# Fitting a nanobody to phosphinothricin acetyltransferase

Let's begin with the surface we are covering. On our target, phosphinothricin acetyltransferase from Actinomycetes, three stretches of chain meet: the start of a helix near the amino terminus, the alanine-rich end of another helix with the loop that follows it, and a proline-rich segment where a strand runs into a loop. Much of this patch is small and nonpolar, with a few charges scattered through it.

Here is the target: MSTIVRDAVPADAPGVAAVFEPYVRDSVVTFETDPPSVAAWESRLAADLPFVVLTVDGVVKGYAYASPWRPKPAYRHTVETTVYLSADATGQGHGRTLMARLLKRCKENGYRQAVAVVVAAPDESSLRLHEALGYEEAGRLTKVGWKQGQWLDTLLLQREL

And here is our starting nanobody: QVQLQESGGGLVQPGGSLRLSCAASGFPIINSMMNWVRQAPEKGLEWVSAIKGPEGNTYYKDSVKGRFTVSRDNAKNTLYLQMNSLKPEDAAQYYCAKYAYIEVELFLYRGQGTQVTVSS

Backbone model:
């Protein structure tokens, strides 16, 4: 069994899509309601922002990436960070390994702040992962999402890079 | 301003070779992920290959691995695609491409493209 964390490339788009799709269809932990296409992932993977994957025996089992935090030029030193693992790859420290690599890439690229937006859910595994990586709660937005017939809060978590 | 201009396309027989060039201006290509993408008739854009960052790491779609080689000349700010063992499936308009965020929106910069035709 070979577990590798590396920079992602557009050829990883099918694997990234496969990791994300179940969360879109079967959970509230993303507010996305239609899975992005492989072509949409290819475009994101071709951009100049950090994007990393974890593979197990050559199969993408997780990913993490940075995206711009908000419009307006003054935000340009802040990224939003995102991480997902396939269900069969959770609980093994892979999320921490992925995010540590992503944060290192973000720092190397000159970013100063990282923000994660985490849906408040009974399963607090994402929150605990981010806390272990040095994120702290910066705020809570109540009832800002609607999915699966319920109103959902988000937590804003932040760390300095 | 970012400008990209592709050249080097043409008509080849199956098994033949072509070398595409892309002249870039308005930014140094060494600092970017530079991509080749293609579009066959009535199809969407398909990513083909890339070369990334100062280290010059290269990446390829599985269907072109071993046949295509991406390279660049950073001093001339020029991207290349060497295409060997061409197949009819490779016939398309080829673009060199840079994806960049403007604020939160991802934009595609490309040129007019260059046509690759593989004879049947």
């Amino acid at each position: 069994m070979s577990t590798i964390v590396r920079d992602a490339v557009p050829a990883d788009a099918p694997g990234v899509a496969a990791v994300f799709e179940p969360y879109v269809r079967d959970s509230v932990v993303t507010f996305e309601t239609d899975p992005p296409s492989v072509a949409a992932w290819e475009s994101r993977l071709a951009a100049d922002l950090p994007f990393v994957v974890l593979t197990v025996d050559g199969v993408v089992k997780g990913y993490a990436y940075a995206s711009p935090w908000r419009p307006k030029p003054a935000y340009r030193h802040t990224v939003e960070t995102t991480v997902y693992l396939s269900a069969d790859a959770t609980g093994q420290g892979h999320g921490r390994t992925l995010m540590a690599r992503l944060l290192k890439r973000c720092k190397e690229n000159g970013y100063r702040q990282a923000v994660a937006v985490v849906v408040a859910a009974p399963d607090e595994s994402s929150l605990r992962l981010h806390e272990a990586l040095g994120y702290e709660e910066a705020g809570r937005l109540t009832k800002v999402g609607w999915k699966q017939g319920q109103w959902l809060d988000t937590l804003l978590l932040q760390r300095e890079l | 301003q970012v400008q990209l201009q592709e050249s080097g396309g043409g008509l080849v027989q199956p098994g033949g070779s072509l070398r595409l060039s892309c002249a870039a201006s308005g930014f140094p290509i060494i600092n970017s992920m530079m991509n080749w993408v293609r579009q066959a008739p009535e199809k969407g854009l398909e990513w083909v290959s890339a070369i990334k960052g100062p280290e010059g790491n290269t990446y390829y779609k599985d269907s072109v691995k071993g046949r295509f080689t991406v390279s660049r000349d950073n001093a001339k700010n020029t991207l290349y695609l060497q295409m060997n063992s061409l197949k009819p499936e490779d016939a398309a308009q080829y673009y060199c491409a840079k994806y960049a965020y403007i604020e939160v929106e991802l934009f595609l910069y490309r040129g007019q493209g260059t046509q690759v035709t593989v004879s049947s």

We number sequentially along each chain, so these are not standard antibody numbers. Every structure and every effect on binding that follows is computed, and none is measured.

At the start, the nanobody's Met33 in CDR1, Trp47 in the framework and Tyr59 in CDR2 cover target residues Val9 to Ala11, and Met33 also reaches the target's Ala46 and Asp48. CDR3 spreads from target Ser43 across to the prolines, with its Lys98 forming a salt bridge to Asp48. Each round mutates the running best, which for now is this design.

## Round 1: Asn35Asp

We begin in CDR1 with Asn35Asp, and predicted affinity decreases. The asparagine only grazes target Pro10 and Ala46. The mutant cannot be placed reliably on the target, so we have no new contacts to inspect, but a charge may be costly beside two nonpolar residues. We keep the asparagine.

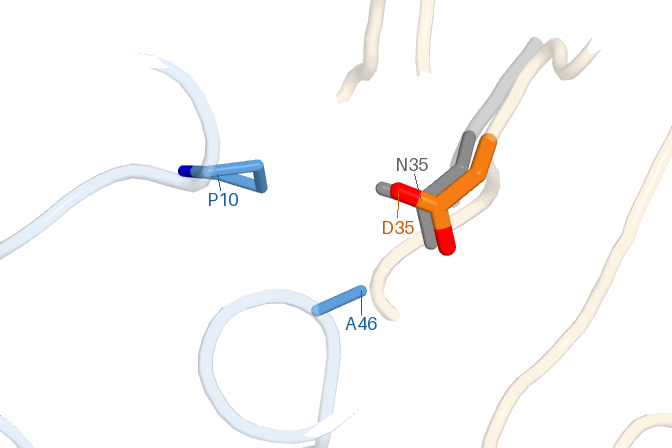
Asn35Asp beside target Pro10 and Ala46, with the old side chain in gray, the new one in orange and the target's residues in blue. In every panel, a dashed line is a polar contact in that particular model; the text goes by what most predictions agree on, which may be fewer bonds.

## Round 2: Glu103Gly

With Glu103Gly, in CDR3, the modelled interaction gets stronger. The glutamate rests against target Pro71 and hydrogen-bonds to the backbone of Lys72, whereas glycine merely brushes Pro68 and Pro71. Notice that we have given up contact, so the contacts alone don't explain the gain. Perhaps the loop settles more easily with a small, flexible residue here. This becomes the running best.

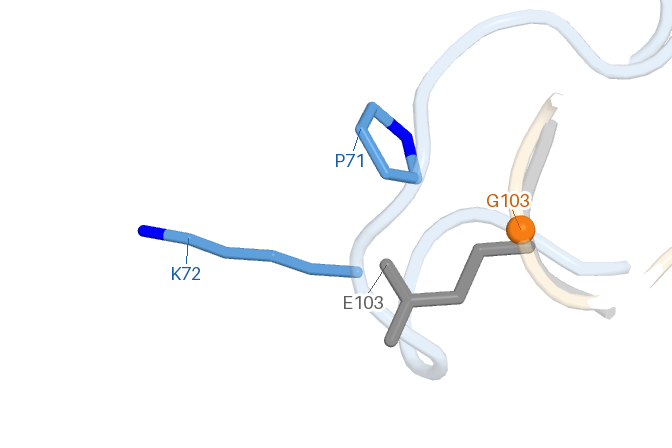
Glu103Gly next to target Pro71 and Lys72.

## Round 3: Asn35Phe

Back in CDR1, Asn35Phe is predicted to be very harmful. Where asparagine just reaches target Ala46, the ring presses on both Pro10 and Ala46. Meanwhile, binder Met33 loses its contact with Ala46, and binder Tyr99 comes away from target Ala47. The likely reading is that the ring makes room for itself at its neighbours' expense, and we leave it behind.

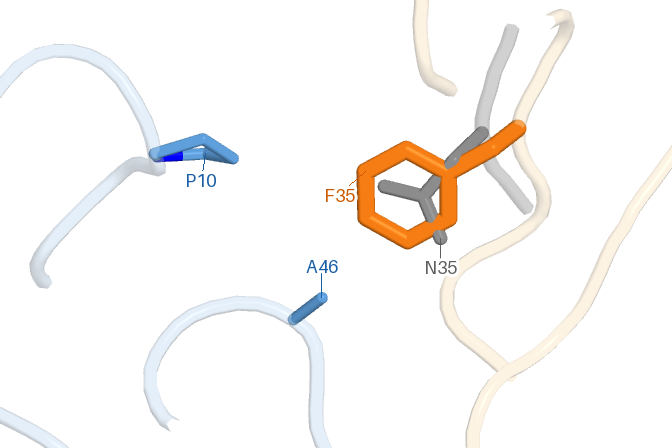
Asn35Phe with target Pro10 and Ala46.

## Round 4: Ala100Thr and Val104Asn

Now we make two CDR3 mutations together, Ala100Thr and Val104Asn, and predicted affinity stays about level. Neither residue at position 100 has a lasting contact with the target. At 104, valine lies against target Pro68, Arg70 and Pro71, and asparagine keeps Arg70 and Pro71. Binder Asn35 also gains a hydrogen bond to the backbone of target Ala46. Each mutation may be neutral, or their effects may cancel. Neither is carried forward.

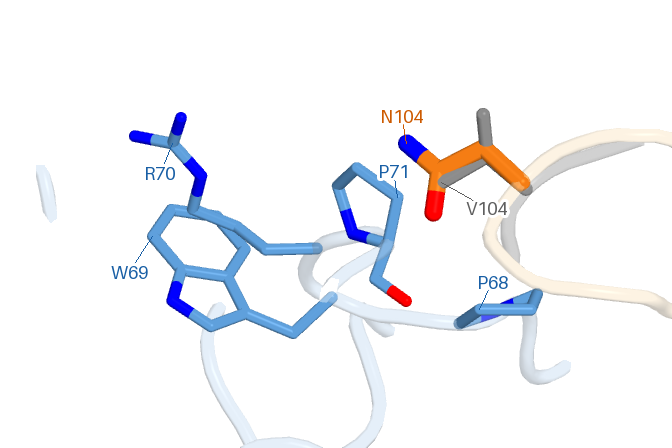
Val104Asn among target Pro68, Trp69, Arg70 and Pro71.

## Round 5: Tyr99Leu

Tyr99Leu, also in CDR3, makes the modelled interaction weaker. Leucine meets the same target residues as tyrosine, namely Ser43, Ala46 and Ala47, so a change of partners is not the explanation. A broad, flat ring may simply cover these small side chains better than a branched chain can. Tyrosine stays.

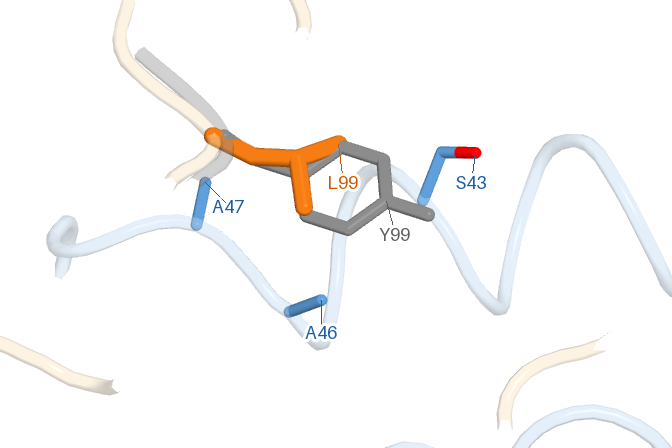
Tyr99Leu against target Ser43, Ala46 and Ala47.

## Round 6: Val104Ile

Next comes Val104Ile, which is predicted to be harmless, though no help. Isoleucine is valine with one more carbon, and it sits on the same target residues, Pro68, Arg70 and Pro71. There seems to be room for the extra bulk but no reward for it, so the running best keeps valine.

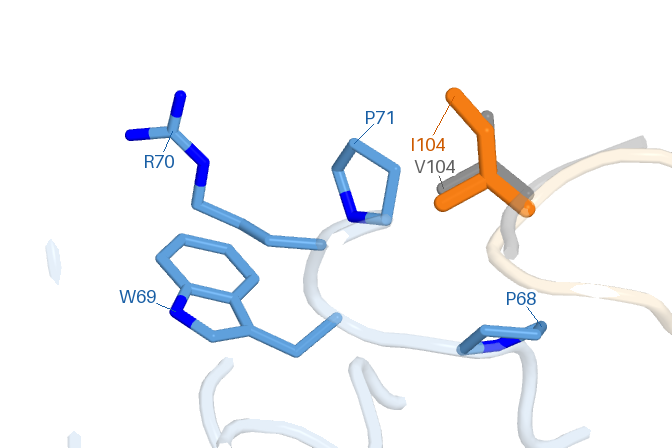
Val104Ile alongside target Pro68, Trp69, Arg70 and Pro71.

## Round 7: Val104Pro

At the same position we try Val104Pro, and predicted affinity decreases. Proline holds on to target Pro71 but loses Pro68 and Arg70, and a new hydrogen bond from binder Asn35 to the backbone of target Ala46 does not make up for it. Both tolerated replacements retain Arg70, so that contact may matter, or proline's rigid backbone may bend the loop unfavourably. We stay with valine.

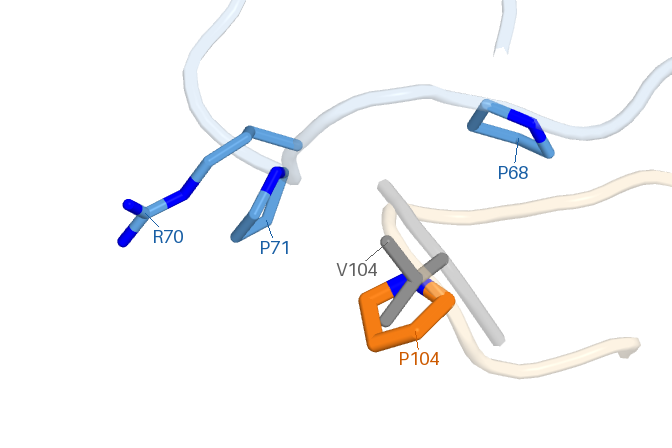
Val104Pro with target Pro68, Arg70 and Pro71.

## Round 8: Tyr101Arg

In the middle of CDR3 we make Tyr101Arg, and the modelled interaction gets much weaker. Tyrosine nestles against target Ala47, Leu49 and Pro68, linking the loop after the helix to the proline-rich segment. With arginine, no dependable arrangement of the complex emerges. A charged group is plausibly a poor match for those nonpolar partners, and we discard it.

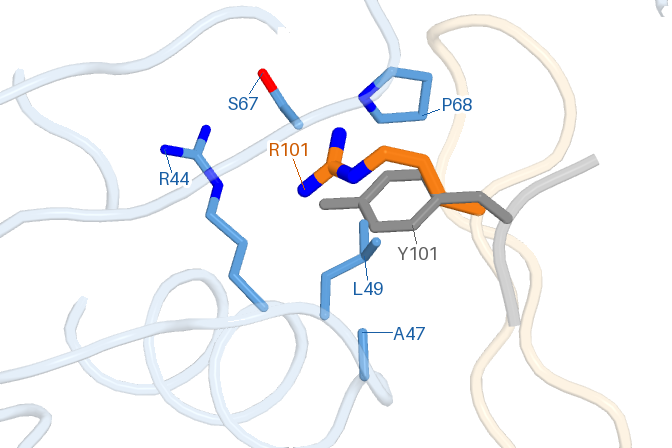
Tyr101Arg amid target Arg44, Ala47, Leu49, Ser67 and Pro68.

## Round 9: Tyr101Lys

What about Tyr101Lys? Predicted affinity decreases sharply. Again we remove the ring that lies on target Ala47, Leu49 and Pro68, and again the nanobody's placement becomes uncertain. Lysine has a long hydrocarbon stem, but a flexible chain with a charged tip apparently cannot stand in for the ring. The running best is unchanged.

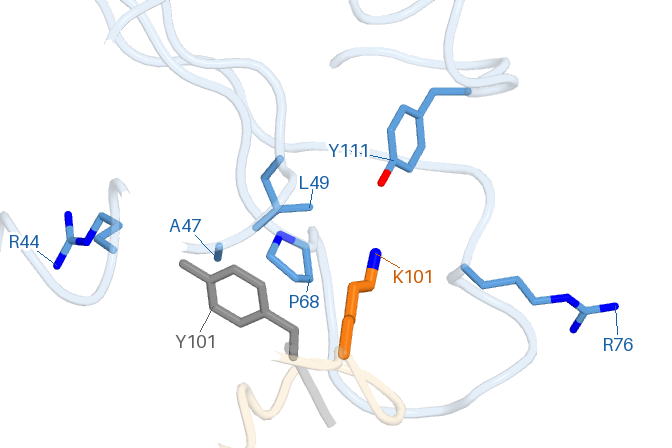
Tyr101Lys with target Arg44, Ala47, Leu49, Pro68, Arg76 and Tyr111.

## Round 10: Ser32Phe and Tyr101Glu

Pairing Ser32Phe in CDR1 with Tyr101Glu is predicted to be very harmful. Beforehand, the serine skims target Asp48 and the tyrosine occupies its nonpolar site; afterwards, the complex is too uncertain to read. We cannot divide the blame, although the result fits the idea that position 101 dislikes charge of either sign. We drop both mutations.

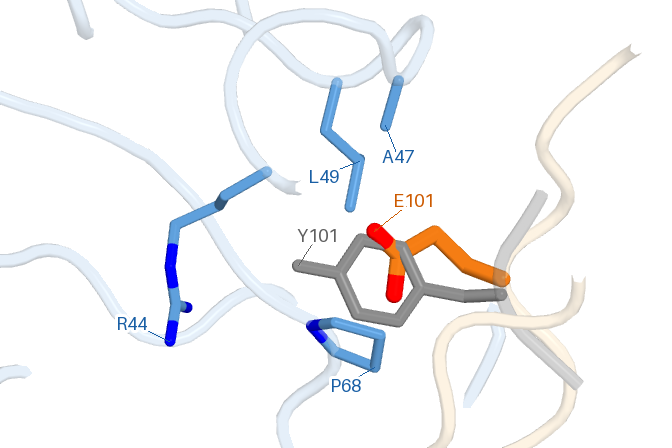
Tyr101Glu near target Arg44, Ala47, Leu49 and Pro68.

## Round 11: Phe107Lys

Farther along CDR3, Phe107Lys increases predicted affinity. Neither side chain stays in touch with the target, and the change we see elsewhere is a loss, the backbone hydrogen bond between binder Met33 and target Asp48. The contacts therefore don't explain this result, which might reflect an indirect effect on the loop's shape. Lys107 joins Gly103 in the running best.

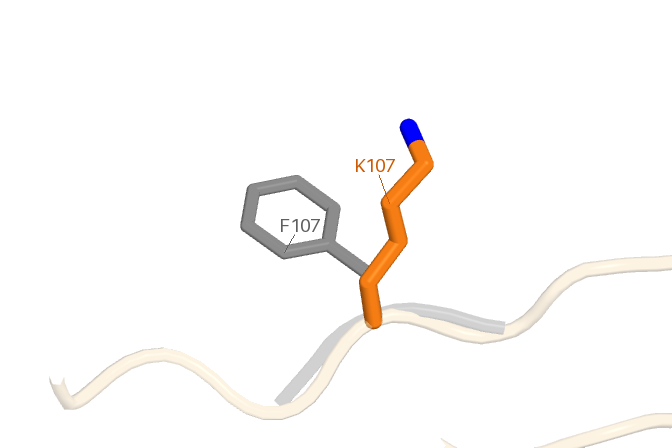
Phe107Lys, with no target residue close enough to draw.

## Round 12: Tyr99Leu

We revisit Tyr99Leu on this new background, and once more the modelled interaction gets weaker. Here tyrosine covers target Ser43 and Ala46. Leucine reaches both and adds Ala47, and binder Met33 regains its hydrogen bond to target Asp48, but binder Tyr101 loses Ala47. The same outcome on two backgrounds suggests that the tyrosine itself matters, and we retain it.

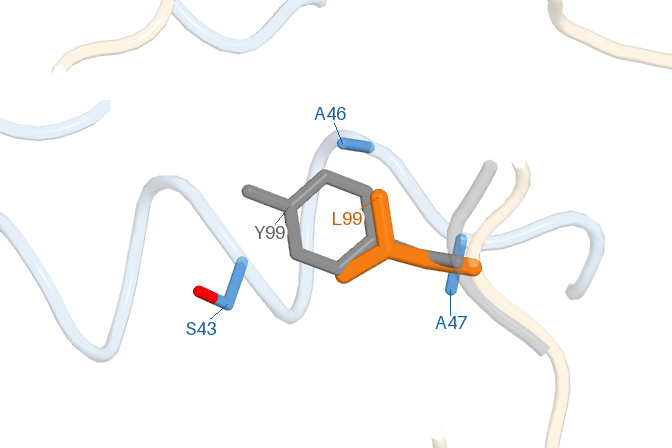
Tyr99Leu beside target Ser43, Ala46 and Ala47.

## Round 13: Ser32Glu and Leu108Met

Ser32Glu in CDR1 and Leu108Met in CDR3 arrive together, and the pair is predicted to be helpful. Neither position makes a persistent contact with the target, before or after. We thus have no explanation at the interface, and no way to tell which mutation is responsible. Both go into the running best.

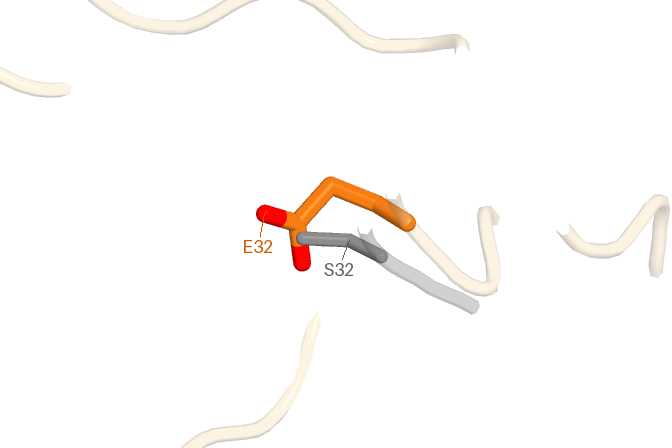
Ser32Glu, with no target residue near enough to be shown.

## Round 14: Leu106Glu

Predicted affinity decreases when we introduce Leu106Glu in CDR3. Leucine lies across target Ser43, Arg44 and Ala47, while glutamate keeps only Arg44, and binder Tyr99 picks up Ala47. You might expect glutamate and arginine to form a salt bridge, but none appears. Nonpolar coverage seems to be worth more here than a nearby opposite charge, so leucine remains.

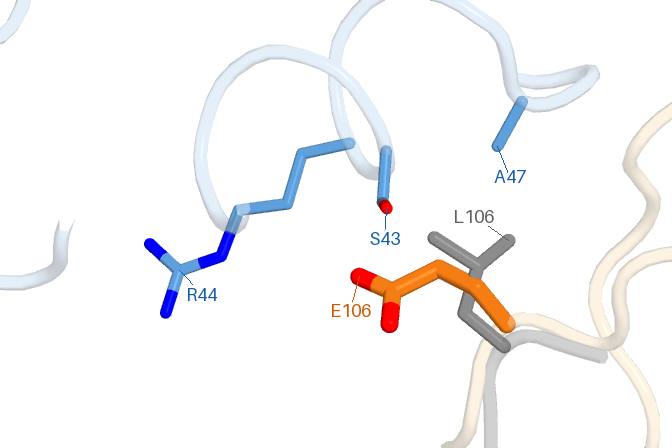
Leu106Glu facing target Ser43, Arg44 and Ala47.

## Round 15: Asn35Val and Tyr99Thr

When we combine Asn35Val with Tyr99Thr, the modelled interaction gets far weaker. At 35, a light touch on target Pro10 and Ala46 shrinks to Ala46 alone. At 99, contact shifts from target Ser43 and Ala46 to Ala46 and Ala47, and binder Leu106 loses Ala47.

There are new contacts too: binder Lys52 forms a salt bridge with target Asp7, and binder Tyr101 meets target Ser67. Given the leucine results, losing the ring at 99 probably contributes to the decline, but neither mutation is tested alone. We take neither forward.

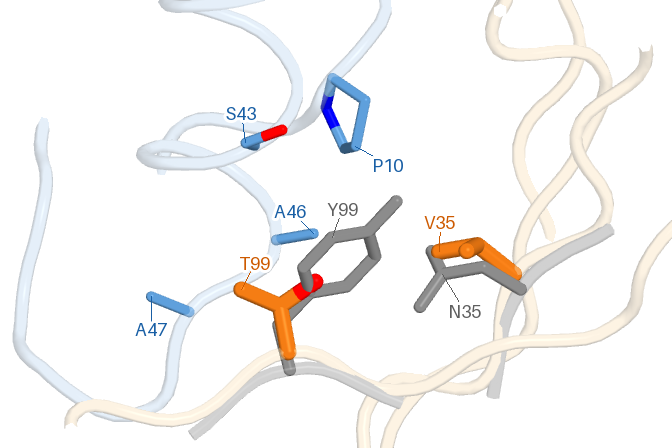
Tyr99Thr and Asn35Val with target Pro10, Ser43, Ala46 and Ala47.

## Round 16: Tyr99Asn

Tyr99Asn, on its own, is predicted to be very harmful. In place of tyrosine's packing on target Ser43 and Ala46, asparagine hydrogen-bonds to the Ser43 backbone and leans on Ala46 and Ala47. Binder Tyr101 and Leu106 both lose Ala47, and binder Glu32 ends up near the like charge of target Asp48. It looks as though the large ring helps to seat the surrounding residues, a job that a hydrogen bond cannot replace. We keep tyrosine.

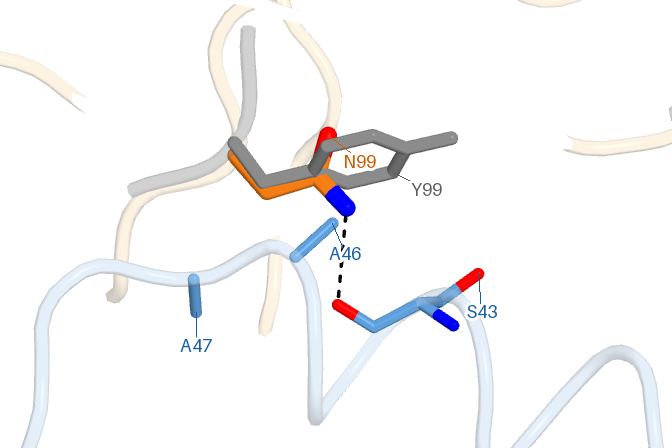
Tyr99Asn next to target Ser43, Ala46 and Ala47.

## Round 17: Gly103Ile

Gly103Ile decreases predicted affinity. Glycine hardly reaches target Pro68 and Pro71, while isoleucine sits squarely on Pro71 and Pro73. Both a charged and a nonpolar side chain have now made more contact here than glycine and fared worse, which points to a need for small size or backbone freedom. Glycine stays.

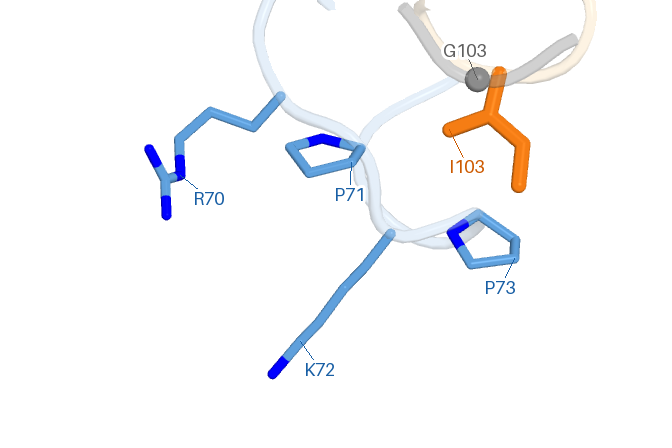
Gly103Ile along target Arg70, Pro71, Lys72 and Pro73.

## Round 18: Tyr59Phe

In CDR2, Tyr59Phe leaves the modelled interaction essentially unchanged. Either ring rests on target Val9, which suggests that the hydroxyl adds little. With nothing gained, the running best keeps tyrosine.

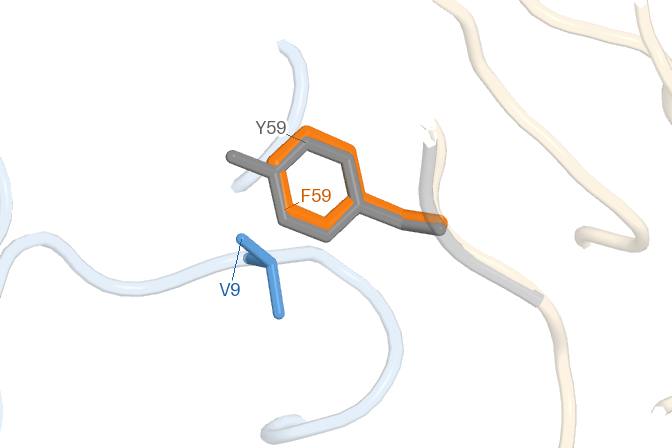
Tyr59Phe against target Val9.

## The overall best design

Our best design comes from round 13 and carries Ser32Glu, Glu103Gly, Phe107Lys and Leu108Met. Its modelled interaction is much stronger than that of the starting nanobody, and its interface is predicted with confidence.

Here is its sequence: QVQLQESGGGLVQPGGSLRLSCAASGFPIINEMMNWVRQAPEKGLEWVSAIKGPEGNTYYKDSVKGRFTVSRDNAKNTLYLQMNSLKPEDAAQYYCAKYAYIGVELKMYRGQGTQVTVSS

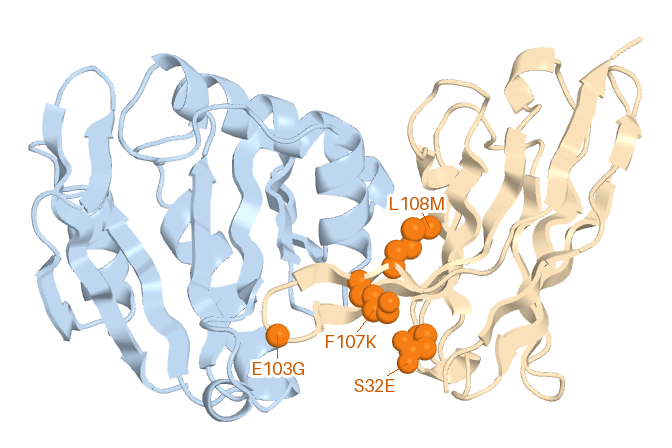
The whole final complex, with the target in pale blue, the binder in pale orange and the side chains that differ from the start as orange spheres.

## What this target wants from a binder

The predictions favor a largely aromatic and nonpolar face, led by CDR3. They prefer tyrosine at binder position 99, over target Ser43 and Ala46, and tyrosine at 101, which spans target Ala47, Leu49 and Pro68 and makes a backbone hydrogen bond with Asp48. Leucine suits position 106, across target Ser43, Arg44 and Ala47. Valine or isoleucine serves at 104, against target Pro68, Arg70 and Pro71, with glycine next door at 103.

Around that core, either tyrosine or phenylalanine at binder position 59 covers target Val9. Binder Met33 lies on target Pro10 and Ala46, binder Trp47 on target Pro10, Ala11 and Glu42, and binder Lys61 forms a salt bridge with Glu42, though we have no alternatives to compare at these three positions. Outside the direct contacts, the predictions favor the binder's Lys107 and its pairing of Glu32 with Met108, for reasons that remain unclear.

They argue against smaller side chains at 99, charge at 101, glutamate at 106, proline at 104, bulk at 103, and aspartate or phenylalanine at 35. On this surface, they favor keeping the two CDR3 tyrosines and their neighbours well seated over adding a contact that displaces them.